Researcher: The target is an IPExxxVDY family protein from a Bacteroidales bacterium, with this sequence: MAASKKQILKDEPTEFKLLAIASSLSISQMAWNINRACTFSLSHNTELEDILGFPSFTDRQTYAGRVITLIGNKVTGKVLHAKLSNIDFLMEISGNTDEQFIADTLKQLKTINGIQVITQVQPSFLKLKEPYCVE

The starting design is a 93-residue minibinder: GPSLLERIRDALRRFFERHVRNPRRRERRFERAVRNLEKFRPIAESPEEDEKFTFIFNLRADGGRPKALTVTYTKEEDGVETEEFEVGTSDDD

This is the structural model for those sequences.
Amino acid sequence: MAASKKQILKDEPTEFKLLAIASSLSISQMAWNINRACTFSLSHNTELEDILGFPSFTDRQTYAGRVITLIGNKVTGKVLHAKLSNIDFLMEISGNTDEQFIADTLKQLKTINGIQVITQVQPSFLKLKEPYCVE
Amino acid sequence: GPSLLERIRDALRRFFERHVRNPRRRERRFERAVRNLEKFRPIAESPEEDEKFTFIFNLRADGGRPKALTVTYTKEEDGVETEEFEVGTSDDD
Repeated sequence: MAASKKQILKDEPTEFKLLAIASSLSISQMAWNINRACTFSLSHNTELEDILGFPSFTDRQTYAGRVITLIGNKVTGKVLHAKLSNIDFLMEISGNTDEQFIADTLKQLKTINGIQVITQVQPSFLKLKEPYCVE
Repeated sequence: GPSLLERIRDALRRFFERHVRNPRRRERRFERAVRNLEKFRPIAESPEEDEKFTFIFNLRADGGRPKALTVTYTKEEDGVETEEFEVGTSDDD
């Protein structure tokens, strides 16, 4: 017997936001500073790093229904997003997110000495239809 | 009229003229800020309809006090563009 699960509503595309960060910090230093400034719990995401080939840290713990992911955009010999070849890090915020959370996060990130410039990037600019990390 | 990047560059120059009095230090810090701005040229040169940017520059004023220049740019679906420049600090009380 296989009971139908058709009553599940059609999944909406996962909403996500992207921030681009210029900084001379290492990704470990960046994650530490972000955790301190934003009270996040970023930790190494070996599964994502193996898939992408770029250093990755994820926080699935701090917020219900929201995932924070920090990705190094550059490693020796390659760049994750060629359209942003001079950008050091991307921060992805996926799941339950809104513009107020982004604004609050930006206010916290600007207190980090090692960040020179931050901007929000539209996922469409990078032709990204899905986040790198979901719940 | 001037591009978004040119308008941001002008805002950076005005910030340093107002907040850094030593001319050599002022120019050095301005040039560094412009180099960091250039990292974002692909984003700033390709605004699409219904697109919003918030650029935050962490800058140093005299006395080493950290300040942030926030640039908010919005392009509405009807093509109307707006931008706002704000200098914020923890010390603006």

Where do they meet?

Modeller: All the structures and binding effects here are computed, and none is measured. The binder's first strand pairs with the target strand spanning Gln116 to Gln120. Alongside, the binder's second helix covers a largely nonpolar target patch that includes Ala20, Leu84, Ile87 and Phe125. A target helix bearing Leu106 and Lys110 borders the site.

Researcher: What does N36H+F40Y do, in the binder's second helix?

Modeller: Predicted affinity falls sharply. Originally, binder Asn36 rests against target Gln116 and Val117, while binder Phe40 sits among target Ala20, Ala22, Ile87, Val117 and Thr119. The variant has no reliable bound model. Tyrosine may push a polar hydroxyl into greasy surroundings, but the histidine could also contribute.

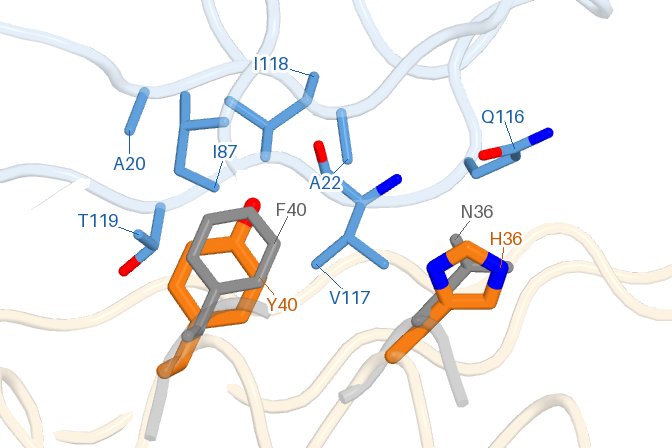
F40Y+N36H near target Ala20, Ile87, Gln116 and Val117, with old side chains gray, new ones orange and target residues blue. Only one of the repeated predictions is pictured each time, with dashes for its possible hydrogen bonds; the text follows the consensus of the predictions, so the two can differ.

Researcher: And K39A+I43L, further along that helix?

Modeller: That pair is computed to be unfavorable. Binder position 39 still touches target Asn86, and the leucine meets target Leu84, Val121 and Phe125, as isoleucine does. Elsewhere, binder Glu51 loses target Gln122. Altered branching or the missing charge might matter, though the contacts cannot say which.

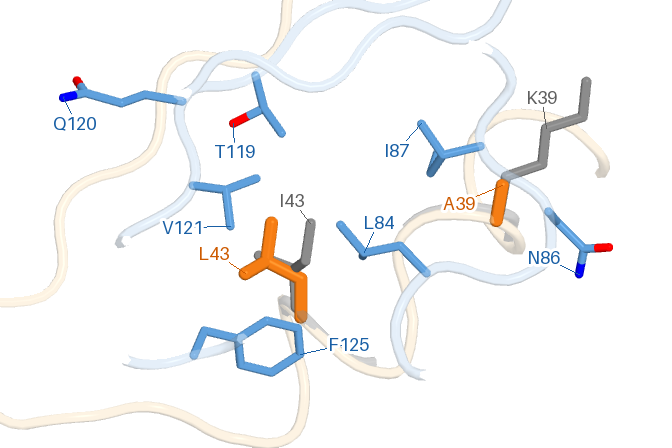
I43L+K39A beside target Leu84, Asn86, Val121 and Phe125.

Researcher: What about I43E+E48S, which includes a loop swap?

Modeller: It is computed to be strongly unfavorable, and its placement is uncertain. Binder Glu48 only grazes target Ser124 beforehand, whereas binder Ile43 lies in a hydrophobic cluster. The cost of burying a carboxylate there is the likelier explanation.

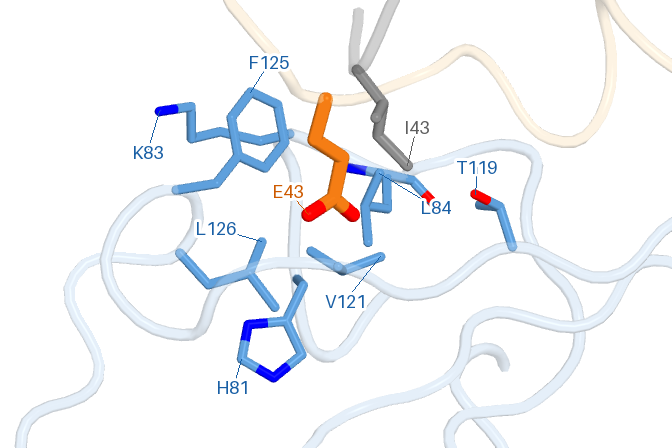
I43E laid onto the earlier design's pose, near target Leu84, Val121 and Phe125.

Researcher: How does T54Y+I56M fare in the first strand?

Modeller: Predicted affinity falls steeply. Binder Thr54 and Ile56 normally both touch target Leu106 and hydrogen-bond to the backbone of target Thr119 and Ile118, respectively. No dependable complex emerges after the swaps. Both original residues are beta-branched, which suits a strand, so their longer replacements may disturb the pairing as well as the packing.

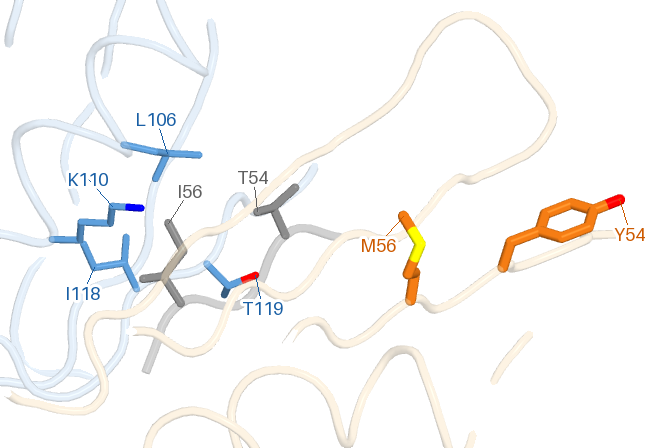
I56M+T54Y overlaid on the earlier pose, with target Leu106, Lys110, Ile118 and Thr119.

Researcher: And T54F+N58T on the same strand?

Modeller: There is a large fall in predicted affinity, with no clear binding mode. Binder Asn58 ordinarily hydrogen-bonds to the backbone of target Lys110, Ile112 and Ile115. Threonine probably cannot reproduce that amide's network, although the ring at binder position 54 may share the blame.

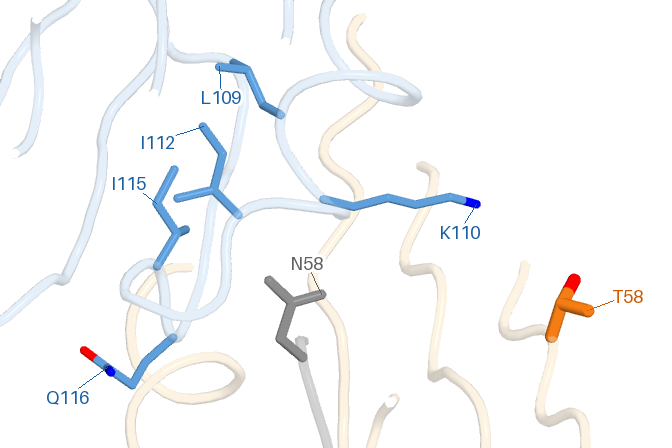
N58T placed on the earlier pose, among target Lys110, Ile112 and Ile115.

Researcher: What happens with A68E in the second strand?

Modeller: Predicted affinity falls. Binder Ala68 only brushes target Lys110, and glutamate packs against it and forms a salt bridge. However, binder Asn58 loses its hydrogen bond to the backbone of target Ile112. The new charge pair may come at the expense of the neighboring geometry.

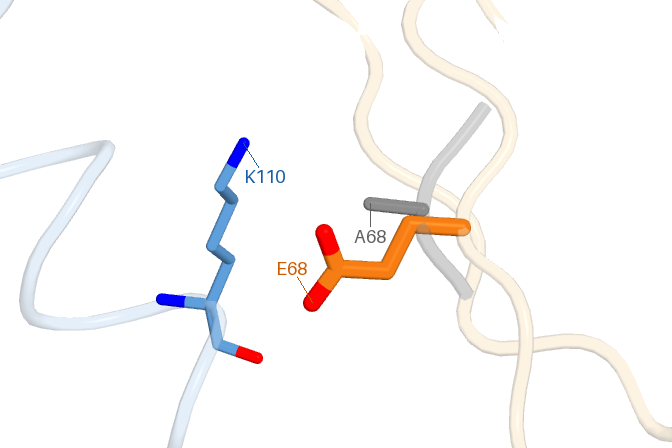
A68E next to target Lys110.

Researcher: How about K39F+E48Q, in the second helix and the loop after it?

Modeller: The variant is computed to be highly unfavorable and cannot be positioned with confidence. Binder Lys39 starts against polar target Asn86, where a rigid, uncharged ring may fit poorly. The loop swap removes a charge too, and their effects cannot be separated.

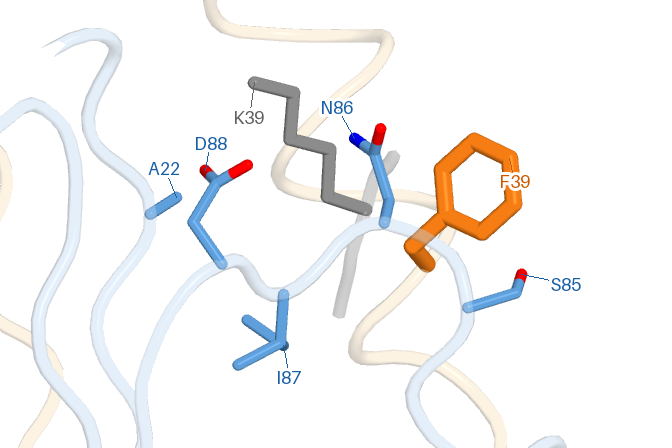
K39F near target Asn86, Ile87 and Asp88.

Researcher: What does F55R+F57Y do to the first strand?

Modeller: Predicted affinity falls a long way. Binder Phe55 lies against target Thr119, and binder Phe57 against target Val117, but the variant yields no trustworthy arrangement. Both swaps add polarity where nonpolar rings cover the target strand, which plausibly weakens that packing.

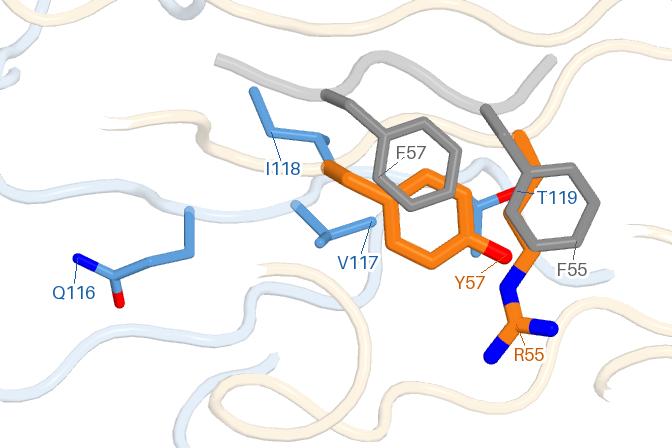
F55R+F57Y superimposed on the earlier pose, beside target Val117 and Thr119.

Researcher: And K39Q+E51Q, another helix and loop pair?

Modeller: It is computed to be unfavorable. Binder Gln39 keeps the contact with target Asn86, but binder position 51 lets go of target Gln122. Binder Glu48 gains a hydrogen bond to target Ser124, and binder Lys52 a salt bridge to target Glu99, apparently without compensating.

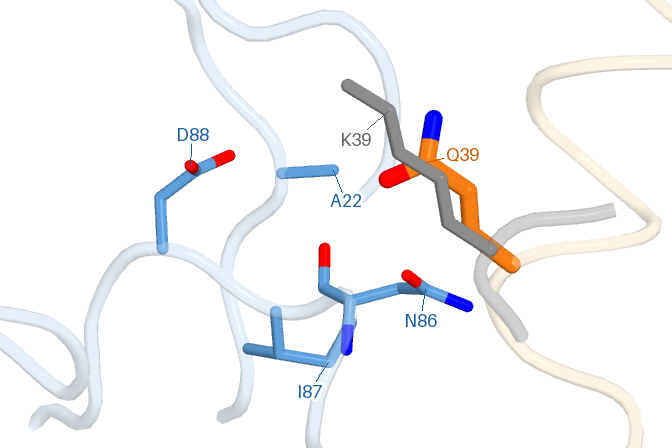
K39Q beside target Asn86 and Asp88.

Researcher: What comes of K39V+I56S?

Modeller: Predicted affinity falls heavily, leaving no credible bound structure. Serine would remove most of the nonpolar surface that binder Ile56 presents to target Leu106 and Lys110. Valine, replacing the lysine beside target Asn86, is also a poor helix former. Either could be responsible.

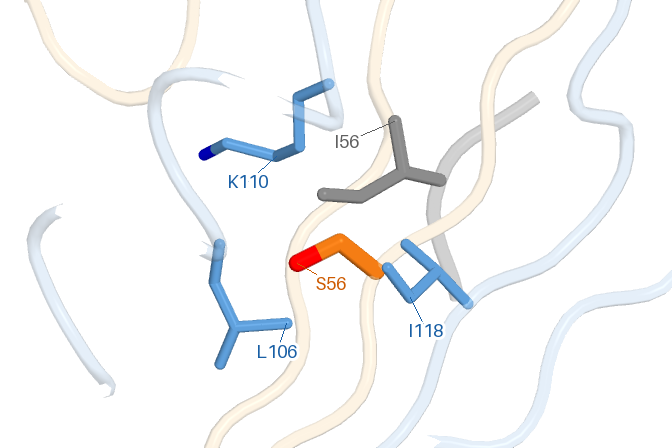
I56S with target Leu106, Lys110 and Ile118.

Researcher: What about F53L+P66R, in the first and second strands?

Modeller: Predicted affinity rises, and this variant replaces the start as the working design. Binder Pro66 has no stable target contact, whereas arginine reaches target Asn113 and hydrogen-bonds to the backbone of target Thr111. Binder position 53 stays marginal, near target Gln120. Arginine's reach is a plausible cause, but neither swap is isolated here.

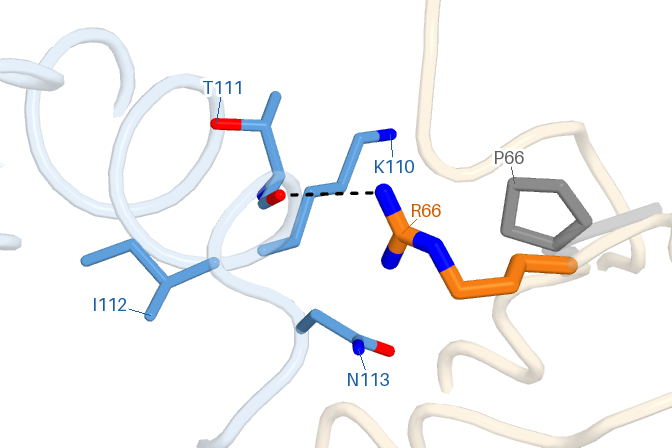
P66R near target Thr111 and Asn113.

Researcher: On that background, what does F40W do?

Modeller: It is computed to be very unfavorable, with no well-defined complex. The pocket around binder Phe40, lined by target Ala20, Ala22, Ile87 and Val117, may be too tight for an indole. That would also fit the earlier tyrosine variant.

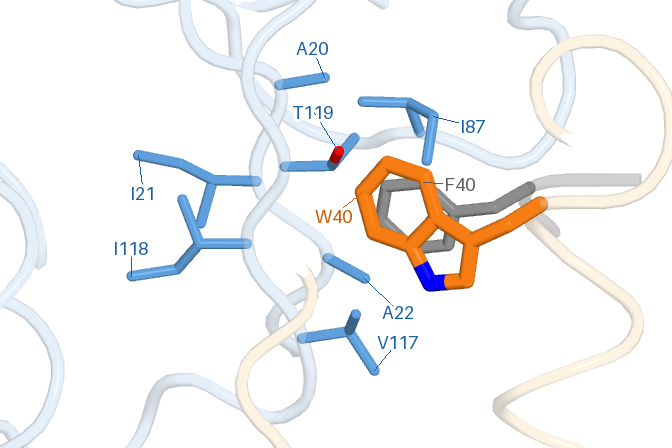
F40W among target Ala20, Ala22, Ile87 and Val117.

Researcher: And K39S+N58W?

Modeller: Predicted affinity falls sharply, and the binding geometry is unresolved. In the working design, binder Lys39 touches target Asn86 and forms a salt bridge with target Asp88, a bridge serine cannot make. Tryptophan probably also crowds the target backbone that binder Asn58 hydrogen-bonds to.

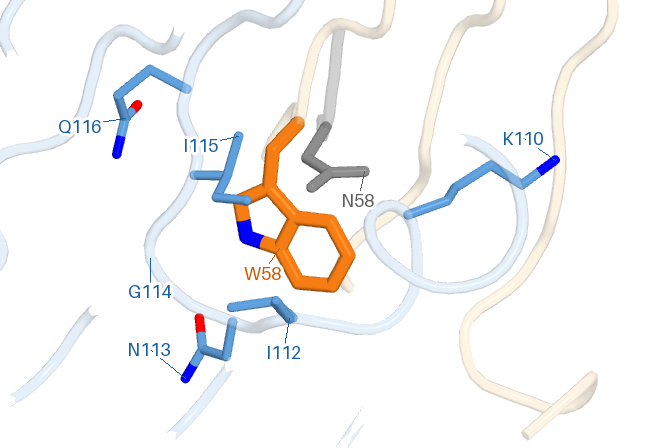
N58W beside target Lys110, Ile112, Ile115 and Gln116.

Researcher: How does the loop swap K75D fare?

Modeller: Predicted affinity rises sharply, so it joins the working design. Neither lysine nor aspartate makes a lasting target contact there. Elsewhere, binder Ala68 and Phe85 settle against target Lys110, and binder Val87 against target Thr111. Binder Ile56 loses target Lys110, and binder Asn58 loses its bond to target Ile115. Reversing the charge may alter the fold or overall electrostatics, but the contacts do not clearly explain the gain.

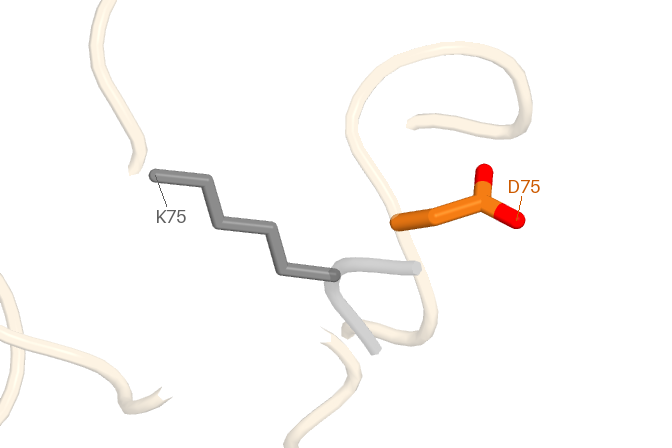
K75D, with no target residue close enough to be drawn.

Researcher: What about I43L+R66P?

Modeller: Together they are computed to be strongly unfavorable. Binder Leu43 keeps target Phe125 but loses target Leu84 and Val121, and the proline only skims target Asn113, where arginine rests against it. Binder Ala68 also loses target Lys110, although binder Ile56 and Asn58 recover their earlier contacts. Both swapped sites loosen, so both may contribute.

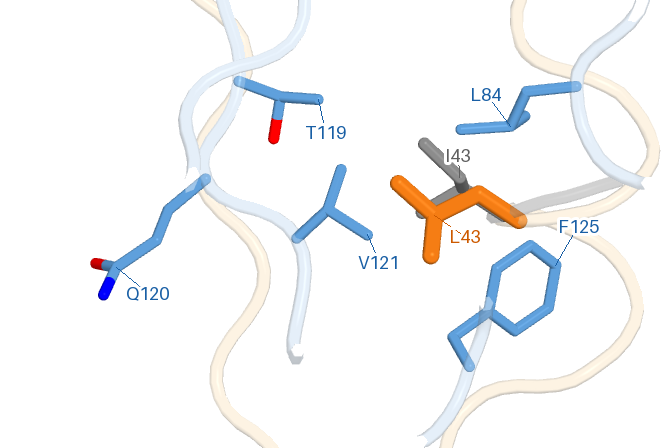
I43L near target Leu84, Val121 and Phe125.

Researcher: And D50R+F85E, in a loop and the third strand?

Modeller: This pair is computed to be favorable, and both swaps enter the working design. Binder position 85 trades ring packing on target Lys110 for a salt bridge, and binder Ile56 regains contact with that lysine. Binder position 50 goes from no persistent contact to grazing target Phe125. Charge pairing may suit position 85 better than 68, though the arginine could be helping too.

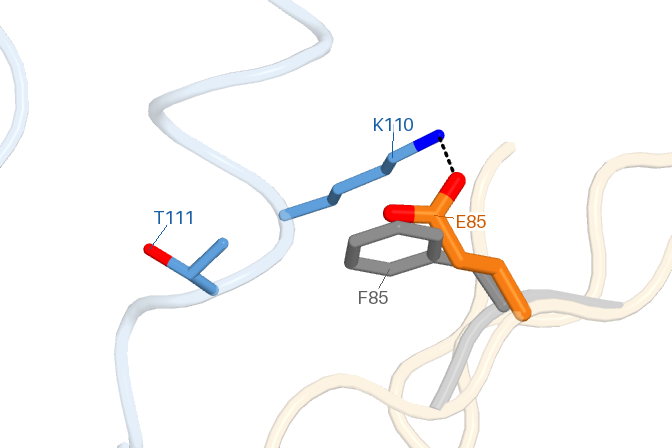
F85E beside target Lys110 and Thr111.

Researcher: What does F55M do in the first strand?

Modeller: Predicted affinity is essentially unchanged, so the working design keeps phenylalanine. Methionine retains the contact with target Thr119 and adds target Val117. This suggests that a sizable nonpolar side chain suffices there, aromatic or not.

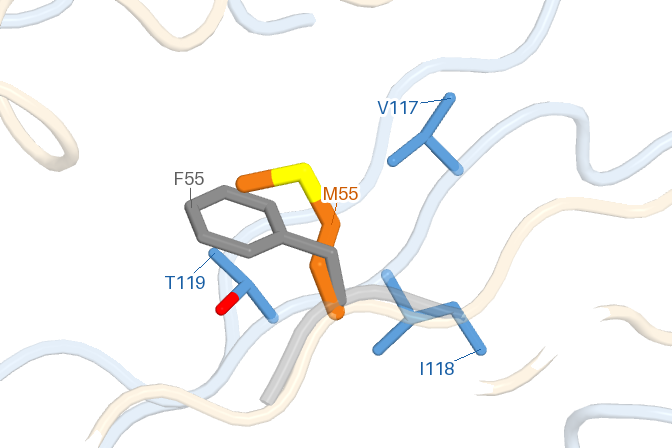
F55M against target Val117 and Thr119.

Researcher: Which design is best overall?

Modeller: The one carrying D50R+F53L+P66R+K75D+F85E. Its predicted affinity is far above the start's, and its interface is modelled with confidence. Its sequence is: GPSLLERIRDALRRFFERHVRNPRRRERRFERAVRNLEKFRPIAESPEEREKLTFIFNLRADGGRRKALTVTYTDEEDGVETEEEEVGTSDDD

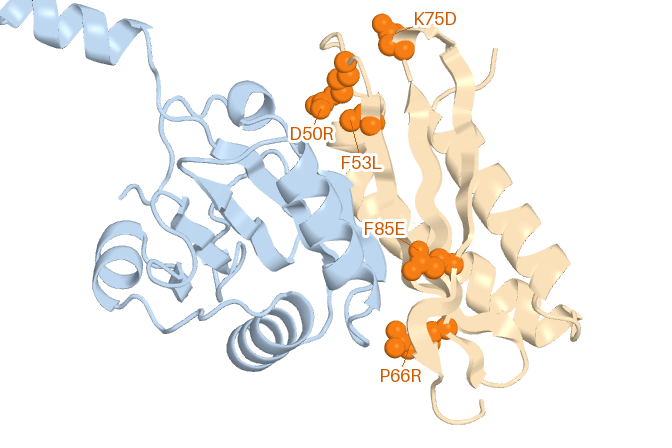
The whole final complex, with the target pale blue, the binder pale orange and side chains that differ from the start as orange spheres.

Researcher: What does this target want from a binder?

Modeller: The predictions favor a closely fitted hydrophobic helix face beside a paired strand. On the binder's helix, that means Phe40 in the pocket around target Ala20 and Ile87, Ile43 against target Leu84, Val121 and Phe125, and probably lysine at 39. On the binder's strand, they favor beta-branched Thr54 and Ile56, phenylalanine or methionine at 55, nonpolar Phe57, and Asn58 to hydrogen-bond with the target backbone.

At the rim, they favor binder Arg66 reaching target Thr111 and Asn113, binder Glu85 facing target Lys110, and alanine over glutamate at binder position 68. Away from the interface, they prefer aspartate to lysine at binder position 75. They argue against a larger ring at binder position 40, charge at 43, and bulky aromatics at 54 or 58. Many of these preferences rest on paired swaps, so the firmest evidence concerns positions 40, 55, 68 and 75, each changed alone.